Interviewer: What chemical problem does this site pose?

Designer: The target, a bacterial ABM domain-containing protein, presents greasy and aromatic side chains beside helices rich in charged ones. A binder has to cover the former while finding partners for the latter. Every structure and outcome here is computed rather than measured, and real binding may differ.

Interviewer: The target sequence is: MSKQKNLSQPPAGLAALFETPYYAVMFTSQRRSGDAGYGDMAERMVALAADQTGYLGAESVRDATGLGITMSYWRSEADIAAWRRHAEHQLARDQGRADWYEHYAVRVARVERSYGWTRSDGPADPQAAAAAKDAGVKA

The starting minibinder, 80 residues long, is: NFSPSFVLPFEEEMPEEEKEYYAMFDKGEDIIEEAKKNGLSLDEVREMLEKLFKEFPQFSDEKKQEMMDFLMEQYEKENQ

Modelled complex:
């Protein structure tokens, strides 16, 4: 079976399916109240990751209580290491990082298999189209 | 609406084995940087990296080979 040939593009905020194997970095966290510069740093980190060789994509969500999950996808473990080194060189060591989180965990996994499904019949869900437009992705 | 929550841990917050993996990578990158300054051959760089990897017996040959391939490809591209 060929990889995702002719698959629909994923909805905004979700990653495509990539040819296996690849690596997932799964970052879970509980934010503390207050921004303390987190928003600016998170935007810079996302931008740096998206420019890295071997970056495949990412999916991220954070709820109103500050519980967050980010999955980023990479071709190899070495690509992850290169990104970490690059981020540390480009972004001065963060003095406020301890103030951002109550807790976090990092899991690194090799993805051996992945598959997905996209609805292809009937009209698009109006709520999904509105969300995609708000995220700045062409519908 | 999604807010990005993507900030990787810095070394101070990592378990020792994770720090050791990144230390091996960082030393490998340092070798690549030095090799570029001195115009070393591919064989010379590979030998230096092999010696480095022997300092980290806790990592598998598969993981070391992946890192070797990554660093050597980086060096080849930068010296074409």
């Amino acid at each position: 079976m060929s990889k995702q040939k002719n698959l629909s593009q994923p909805p905004a905020g979700l990653a495509a399916l990539f040819e296996t194997p690849y690596y997932a970095v799964m970052f879970t966290s509980q934010r503390r109240s207050g921004d303390a510069g987190y928003g600016d740093m998170a935007e810079r980190m996302v931008a740096l990751a998206a420019d890295q060789t071997g970056y495949l994509g990412a999916e991220s969500v954070r709820d109103a209580t500050g519980l967050g999950i980010t999955m980023s996808y990479w071709r190899s473990e070495a690509d992850i290491a290169a990104w970490r080194r690059h981020a540390e060189h480009q972004l001065a060591r963060d003095q406020g990082r301890a103030d951002w989180y109550e807790h976090y965990a990092v899991r690194v996994a090799r993805v051996e298999r992945s598959y997905g499904w996209t609805r292809s019949d009937g009209p698009a869900d109006p709520q999904a189209a509105a969300a995609a437009k708000d995220a700045g992705v062409k519908a | 609406n999604f807010s990005p929550s993507f900030v990787l841990p810095f070394e101070e917050e990592m378990p020792e084995e994770e720090k050791e993996y990144y230390a091996m990578f960082d030393k490998g990158e340092d070798i690549i940087e030095e090799a570029k300054k001195n115009g070393l051959s591919l064989d010379e760089v590979r030998e230096m990296l092999e010696k480095l990897f022997k300092e980290f017996p806790q990592f598998s040959d598969e993981k070391k080979q992946e890192m070797m391939d990554f660093l050597m490809e980086q060096y080849e591209k930068e010296n074409q």

Each variant is compared with the template, the best design so far. In the binder's opening loop, F6 rests against target V46, A49, T70, S72 and W83; in helix 1, F25 meets target A81, A82 and R85. What verdict would you give F6->Y with F25->M?

Designer: Unfavourable; predicted binding goes down. The variant has no reliable placement on the target, so its contacts are unknown. Burying a hydroxyl or losing the helix's ring could be costly, but the swaps cannot be separated.

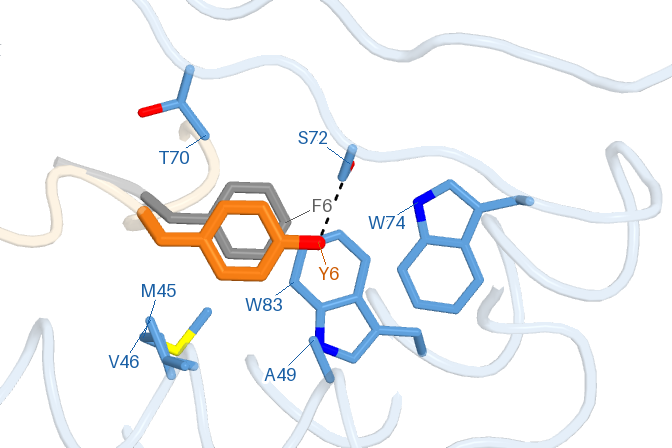
F6->Y, with the old side chain gray, the new one orange, and target residues including V46, T70 and W83 blue. Here and below, any dashes link polar atoms that lie close in one sampled model; the text counts only contacts that most of the models share.

Interviewer: Binder V7 touches target Y38 and W100, F25 and E33 both meet target R85, and F70 in helix 3 covers target A78, D79 and A82. With V7->Q, F25->L, E33->Y and F70->L, would binding get stronger?

Designer: No, it is predicted to weaken instead. The bound arrangement is uncertain, though giving up two rings and the E33 salt bridge is a plausible cost.

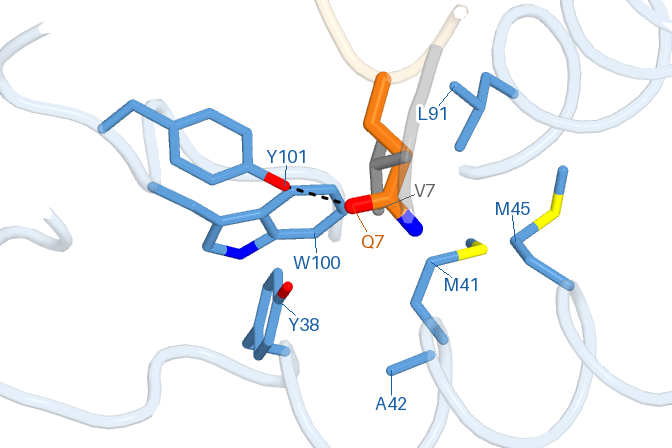
V7->Q beside target Y38, M45 and W100.

Interviewer: In the binder's loop, F2 touches target V61, E13 hydrogen-bonds to target Y104, and M14 grazes target R84. D30 in helix 1 pairs with target R85. Would F2->V, E13->W, M14->D and D30->Y bind less well than the template?

Designer: Yes, far less well in the prediction. No dependable complex emerges, so I can only suggest that bulky aromatics replace the two acids poorly.

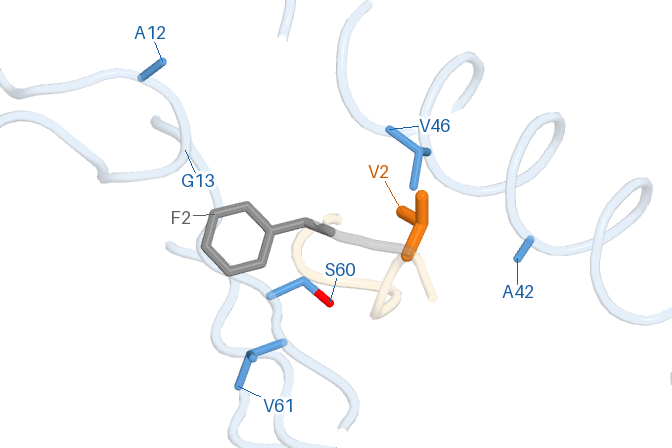
F2->V near target V46, S60 and V61, with the variant laid onto the earlier pose.

Interviewer: Binder S5 hydrogen-bonds to target S60 and T70, and E12 forms a salt bridge with target R93; V7 and F25 sit as before. Does a variant with S5->W, V7->I, E12->Q and F25->L hold on more tightly?

Designer: Seemingly not; its modelled grip loosens greatly, and its position is unresolved. Tryptophan may not fit where serine does, and glutamine lacks the charge for a salt bridge.

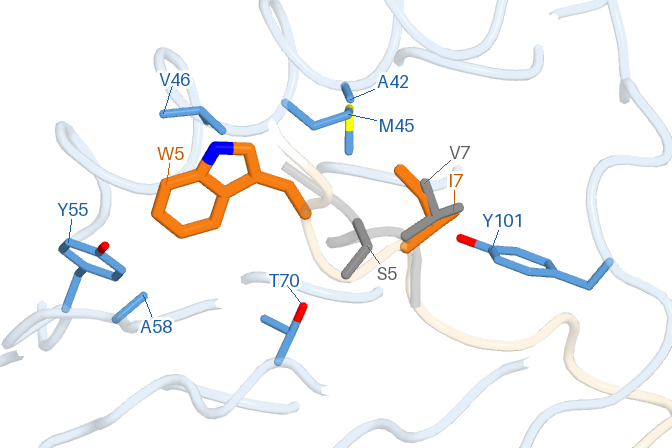
S5->W and V7->I among target M45, V46 and T70.

Interviewer: E66 in binder helix 3 lies against target S76 and hydrogen-bonds to the backbone of target E77 and A78. Binder E13 still meets target Y104, and F25 and E33 target R85. Would E13->M, F25->I, E33->T and E66->H bind better or worse?

Designer: Worse than the template, as computed, with no trustworthy contacts to inspect. Three interacting acids disappear, which could explain it. Every variant replacing F25 has also lost ground, though always with other swaps present.

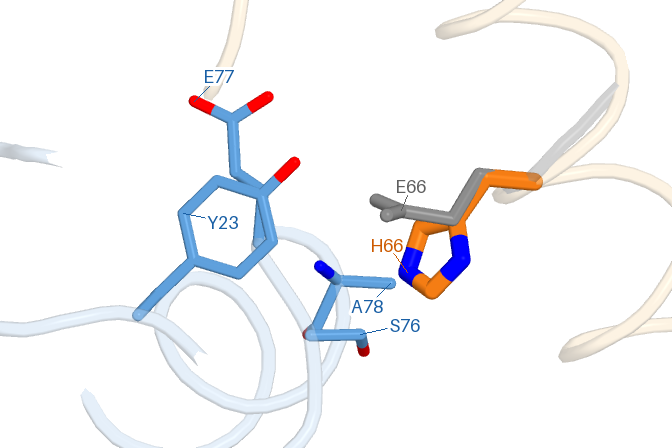
E66->H near target S76, E77 and A78, with the variant laid onto the earlier pose.

Interviewer: Binder F70 still covers target A78, D79 and A82. What's F70->Y alone likely to do to binding?

Designer: Likely nothing; the prediction is about level, and the template stays. Tyrosine covers the same residues, suggesting that the ring makes the contact and the hydroxyl adds little.

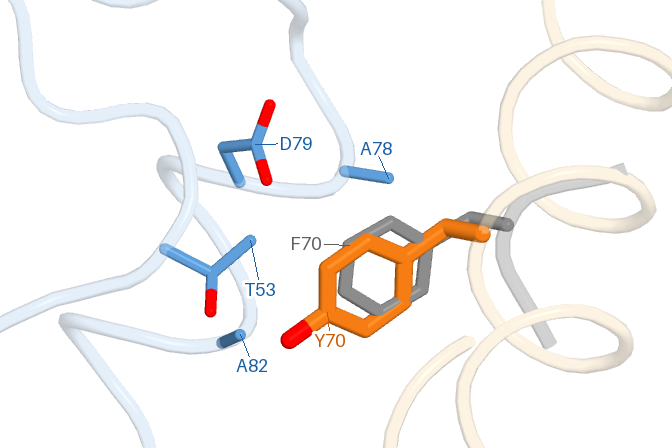
F70->Y beside target A78, D79 and A82.

Interviewer: Binder loop residue E11 only brushes target R84 and E88, while K63 in helix 3 pairs with target E77. What is your verdict on E11->D with K63->R?

Designer: Favourable; predicted binding goes up, and both swaps enter the template. R63 keeps the salt bridge, and D11 grazes target Y104. Binder P9 gains a backbone hydrogen bond to target R84, while E13 loses its bond to target Y104. Arginine's broad charged group may suit the acid better, but neither swap is isolated.

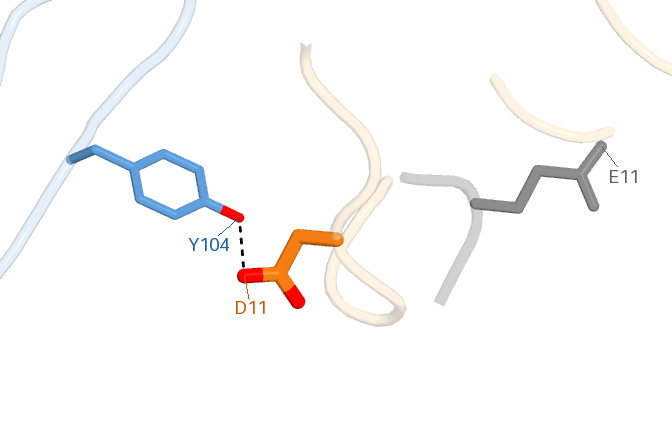
E11->D near target Y104, with the old binder laid onto the new pose.

Interviewer: Binder P4 touches target V46, and P9 target R84 and V106. In helix 1, Y22 meets target A81 and R84, and E29 target R85. If the binder carried P4->Y, P9->G, Y22->F and E29->M, would binding strengthen?

Designer: Yes, it is expected to, and all four carry forward. The pose shifts: Y4 lies against target M45, G9 skims target Y104, and F22 and M29 keep their predecessors' partners. Binder E12 gains a salt bridge to target R97, while some other loop contacts go. Removing two rigid prolines may let the loop settle differently.

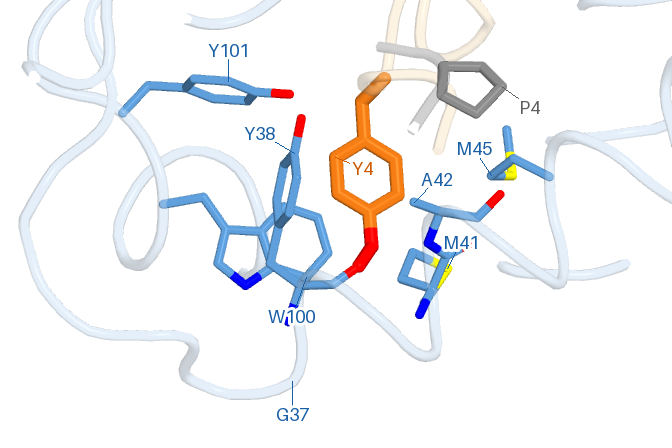
P4->Y near target Y38, M41 and M45, with the old binder laid onto the new pose.

Interviewer: Binder E13 now scarcely reaches target Y104, and R63 pairs with target E77. Would E13->F with R63->H bind less well?

Designer: Yes, far less well by prediction. F13 gains no real contact, H63 hardly reaches target E77, and binder E12 loses its pairing with target R97. The two missing salt bridges are the likely cause.

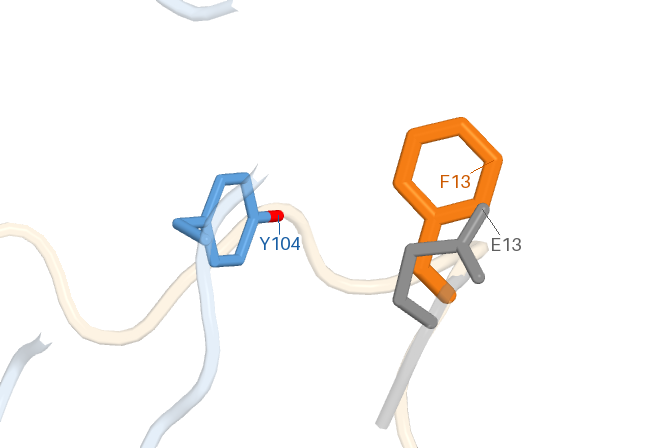
E13->F beside target Y104.

Interviewer: Binder V7 makes only glancing contact with target F27 and M45, as does loop residue F10 with target R93 and D94. Does V7->A with F10->Q hold on more tightly?

Designer: Seemingly not; the modelled grip stays similar, and neither swap is kept. Both new residues remain marginal. Binder Y21 gains a hydrogen bond to the backbone of target A78, while binder S3 and E66 each lose one. In this pose, the old side chains probably contribute little.

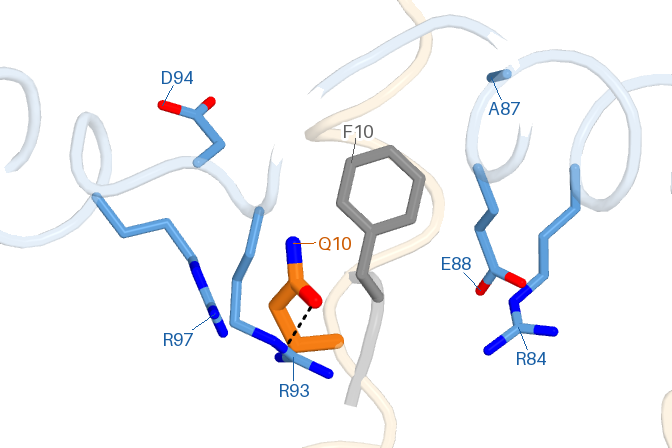
F10->Q near target R93, D94 and R97.

Interviewer: Binder E13 still just brushes target Y104. Would E13->D alone bind better or worse?

Designer: Better, according to the prediction, and it becomes the template. D13 forms a salt bridge with target R97 and a hydrogen bond with target Y104. The pose shifts, bringing binder V7 against target V25 and W83, and L8 against target I80. The charge is unchanged, so the shorter side chain probably places its carboxylate better and lets the loop seat more closely.

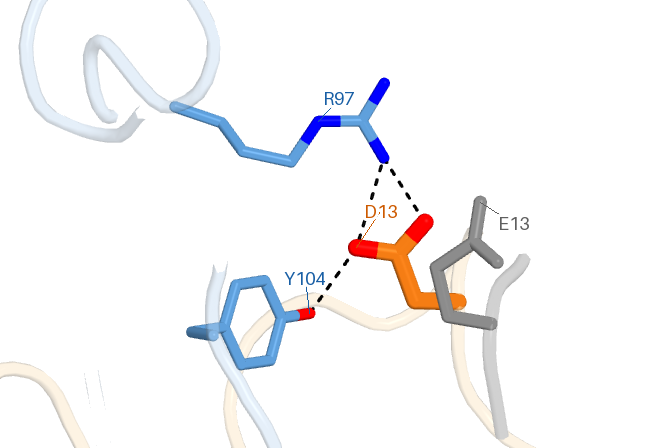
E13->D with target R97 and Y104.

Interviewer: Binder F10 now nestles against target R97, Y101 and Y104. D30 pairs with target R85, R63 with target E77, and E66 bonds to the target backbone. Your verdict on F10->T, D30->W, R63->N and E66->N?

Designer: Unfavourable; computed binding drops sharply. In a shifted pose, T10 makes little contact and W30 none that lasts. N63 offers target E77 only a hydrogen bond, and N66 touches target S76 without the backbone bonds. Several anchors seem to weaken together.

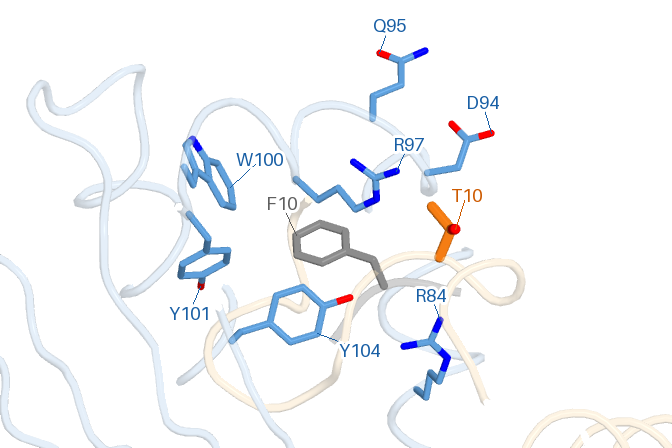
F10->T among target R97, Y101 and Y104.

Interviewer: Binder L8 touches target I80 and R84, D11 pairs with target R84, D13 holds target R97 and Y104, and Y21 in helix 1 leans on target E77. Would L8->E, D11->H, D13->L and Y21->S strengthen binding?

Designer: No, it is predicted to weaken greatly, leaving no credible bound structure. Removing two paired acids and putting a charge beside target I80 could both contribute.

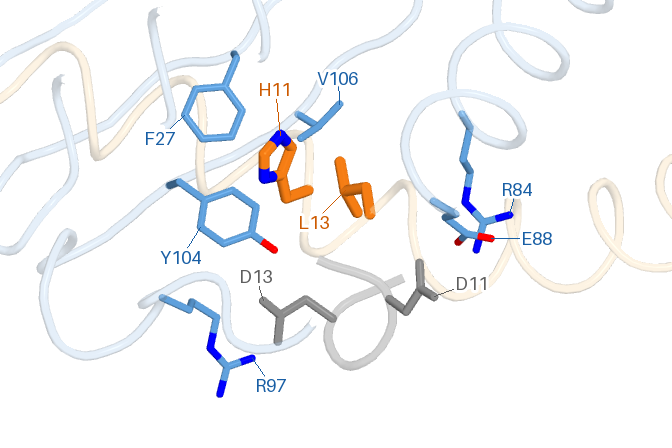
D11->H and D13->L near target R84, R97 and Y104, with the variant laid onto the earlier pose.

Interviewer: Besides its ring contacts, binder F10 has a backbone hydrogen bond to target Y104, and Y21 still meets target E77. Would F10->I with Y21->I bind less well?

Designer: Yes, far less well, as modelled. I10 keeps the backbone bond but loses the packing, I21 hardly reaches target E77, and the pose moves. Branched isoleucine may substitute poorly for flat rings. The earlier tolerance of F10->Q comes from a pose in which that ring is hardly engaged.

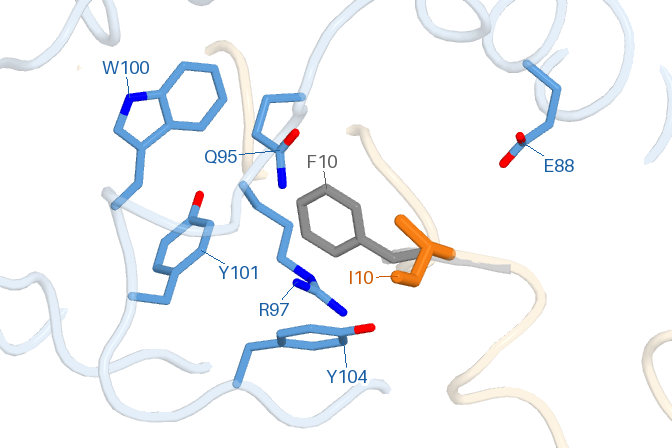
F10->I beside target R97, Y101 and Y104.

Interviewer: Binder F6 now rests on target M45. Does the F6->A variant hold on more tightly?

Designer: Seemingly not; its predicted grip stays similar, so the template keeps F6. A6 touches target F27, binder L8 reaches target W83, and Y21 bonds to the backbone of target A78. Those gains may offset the missing ring.

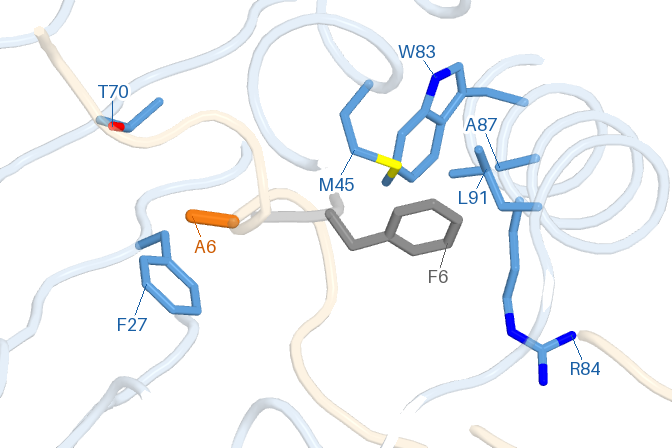
F6->A among target F27, M45 and W83.

Interviewer: Binder V7 sits against target V25, W74 and W83, and G9 skims target F27, Y104 and V106. D11 pairs with target R84, and E66 bonds to the target backbone. Would V7->I, G9->F, D11->R and E66->Y bind better or worse?

Designer: Worse, the prediction says. The pose shifts, with I7 against target F27 and T70, and F9 against target V25, I80 and R84. R11 pairs with target E88 but sits near positive R84, and Y66 loses the backbone bonds. The added packing apparently fails to repay the polar losses.

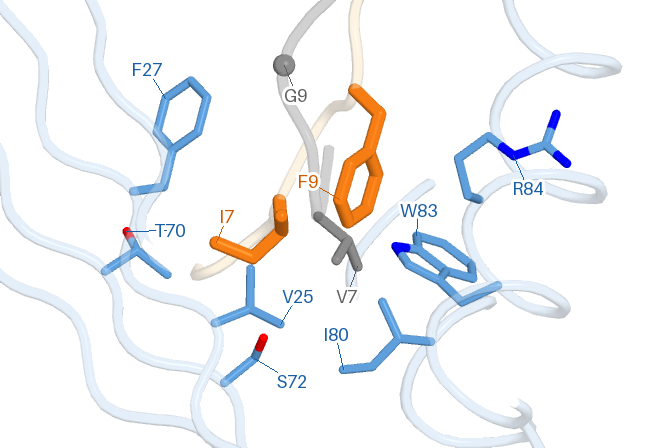
V7->I and G9->F among target V25, F27, I80 and W83.

Interviewer: Which design comes out best overall?

Designer: The template carrying P4->Y, P9->G, E11->D, E13->D, Y22->F, E29->M and K63->R. It is predicted to bind far better than the start, with a confidently modelled interface. Its sequence is: NFSYSFVLGFDEDMPEEEKEYFAMFDKGMDIIEEAKKNGLSLDEVREMLEKLFKEFPQFSDERKQEMMDFLMEQYEKENQ

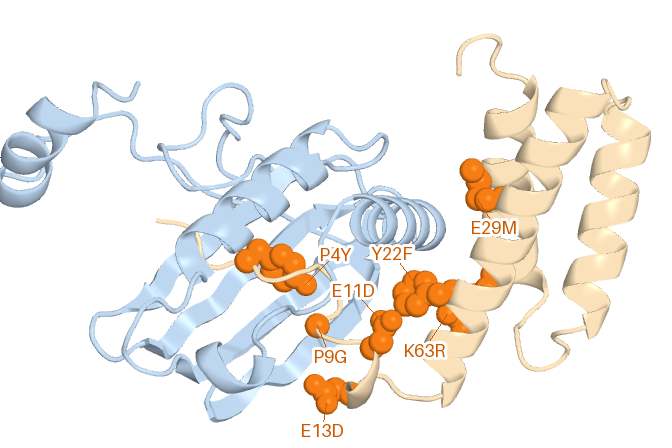
The final complex, with the target pale blue, the binder pale orange, and side chains that differ from the start as orange spheres.

Interviewer: So what does this target want from a binder?

Designer: The predictions favour matching charges around a nonpolar core. The clearest case is a short acid at binder position 13, reaching target R97 and Y104. Binder D11 and E12 pair with target R84 and R97, while D26, D30 and E33 surround target R85. In helix 3, the favoured arrangement is a positive residue at 63 facing target E77, and glutamate at 66 accepting hydrogen bonds from the target backbone.

For packing, the best model places aliphatic binder V7 and L8 against target V25, W74, I80 and W83, and the ring of binder F10 among target R97, Y101 and Y104. Aromatics at binder positions 21, 22, 25 and 70 cover the target helix from E77 to R85. Binder position 6 tolerates alanine, and 70 tolerates tyrosine.

The predictions discourage hydrophobic residues at binder position 13, removing the charges at 30, 63 or 66, and replacing well-seated rings at 10, 21 or 25. Those warnings come from combined swaps, so each is less certain for any single position.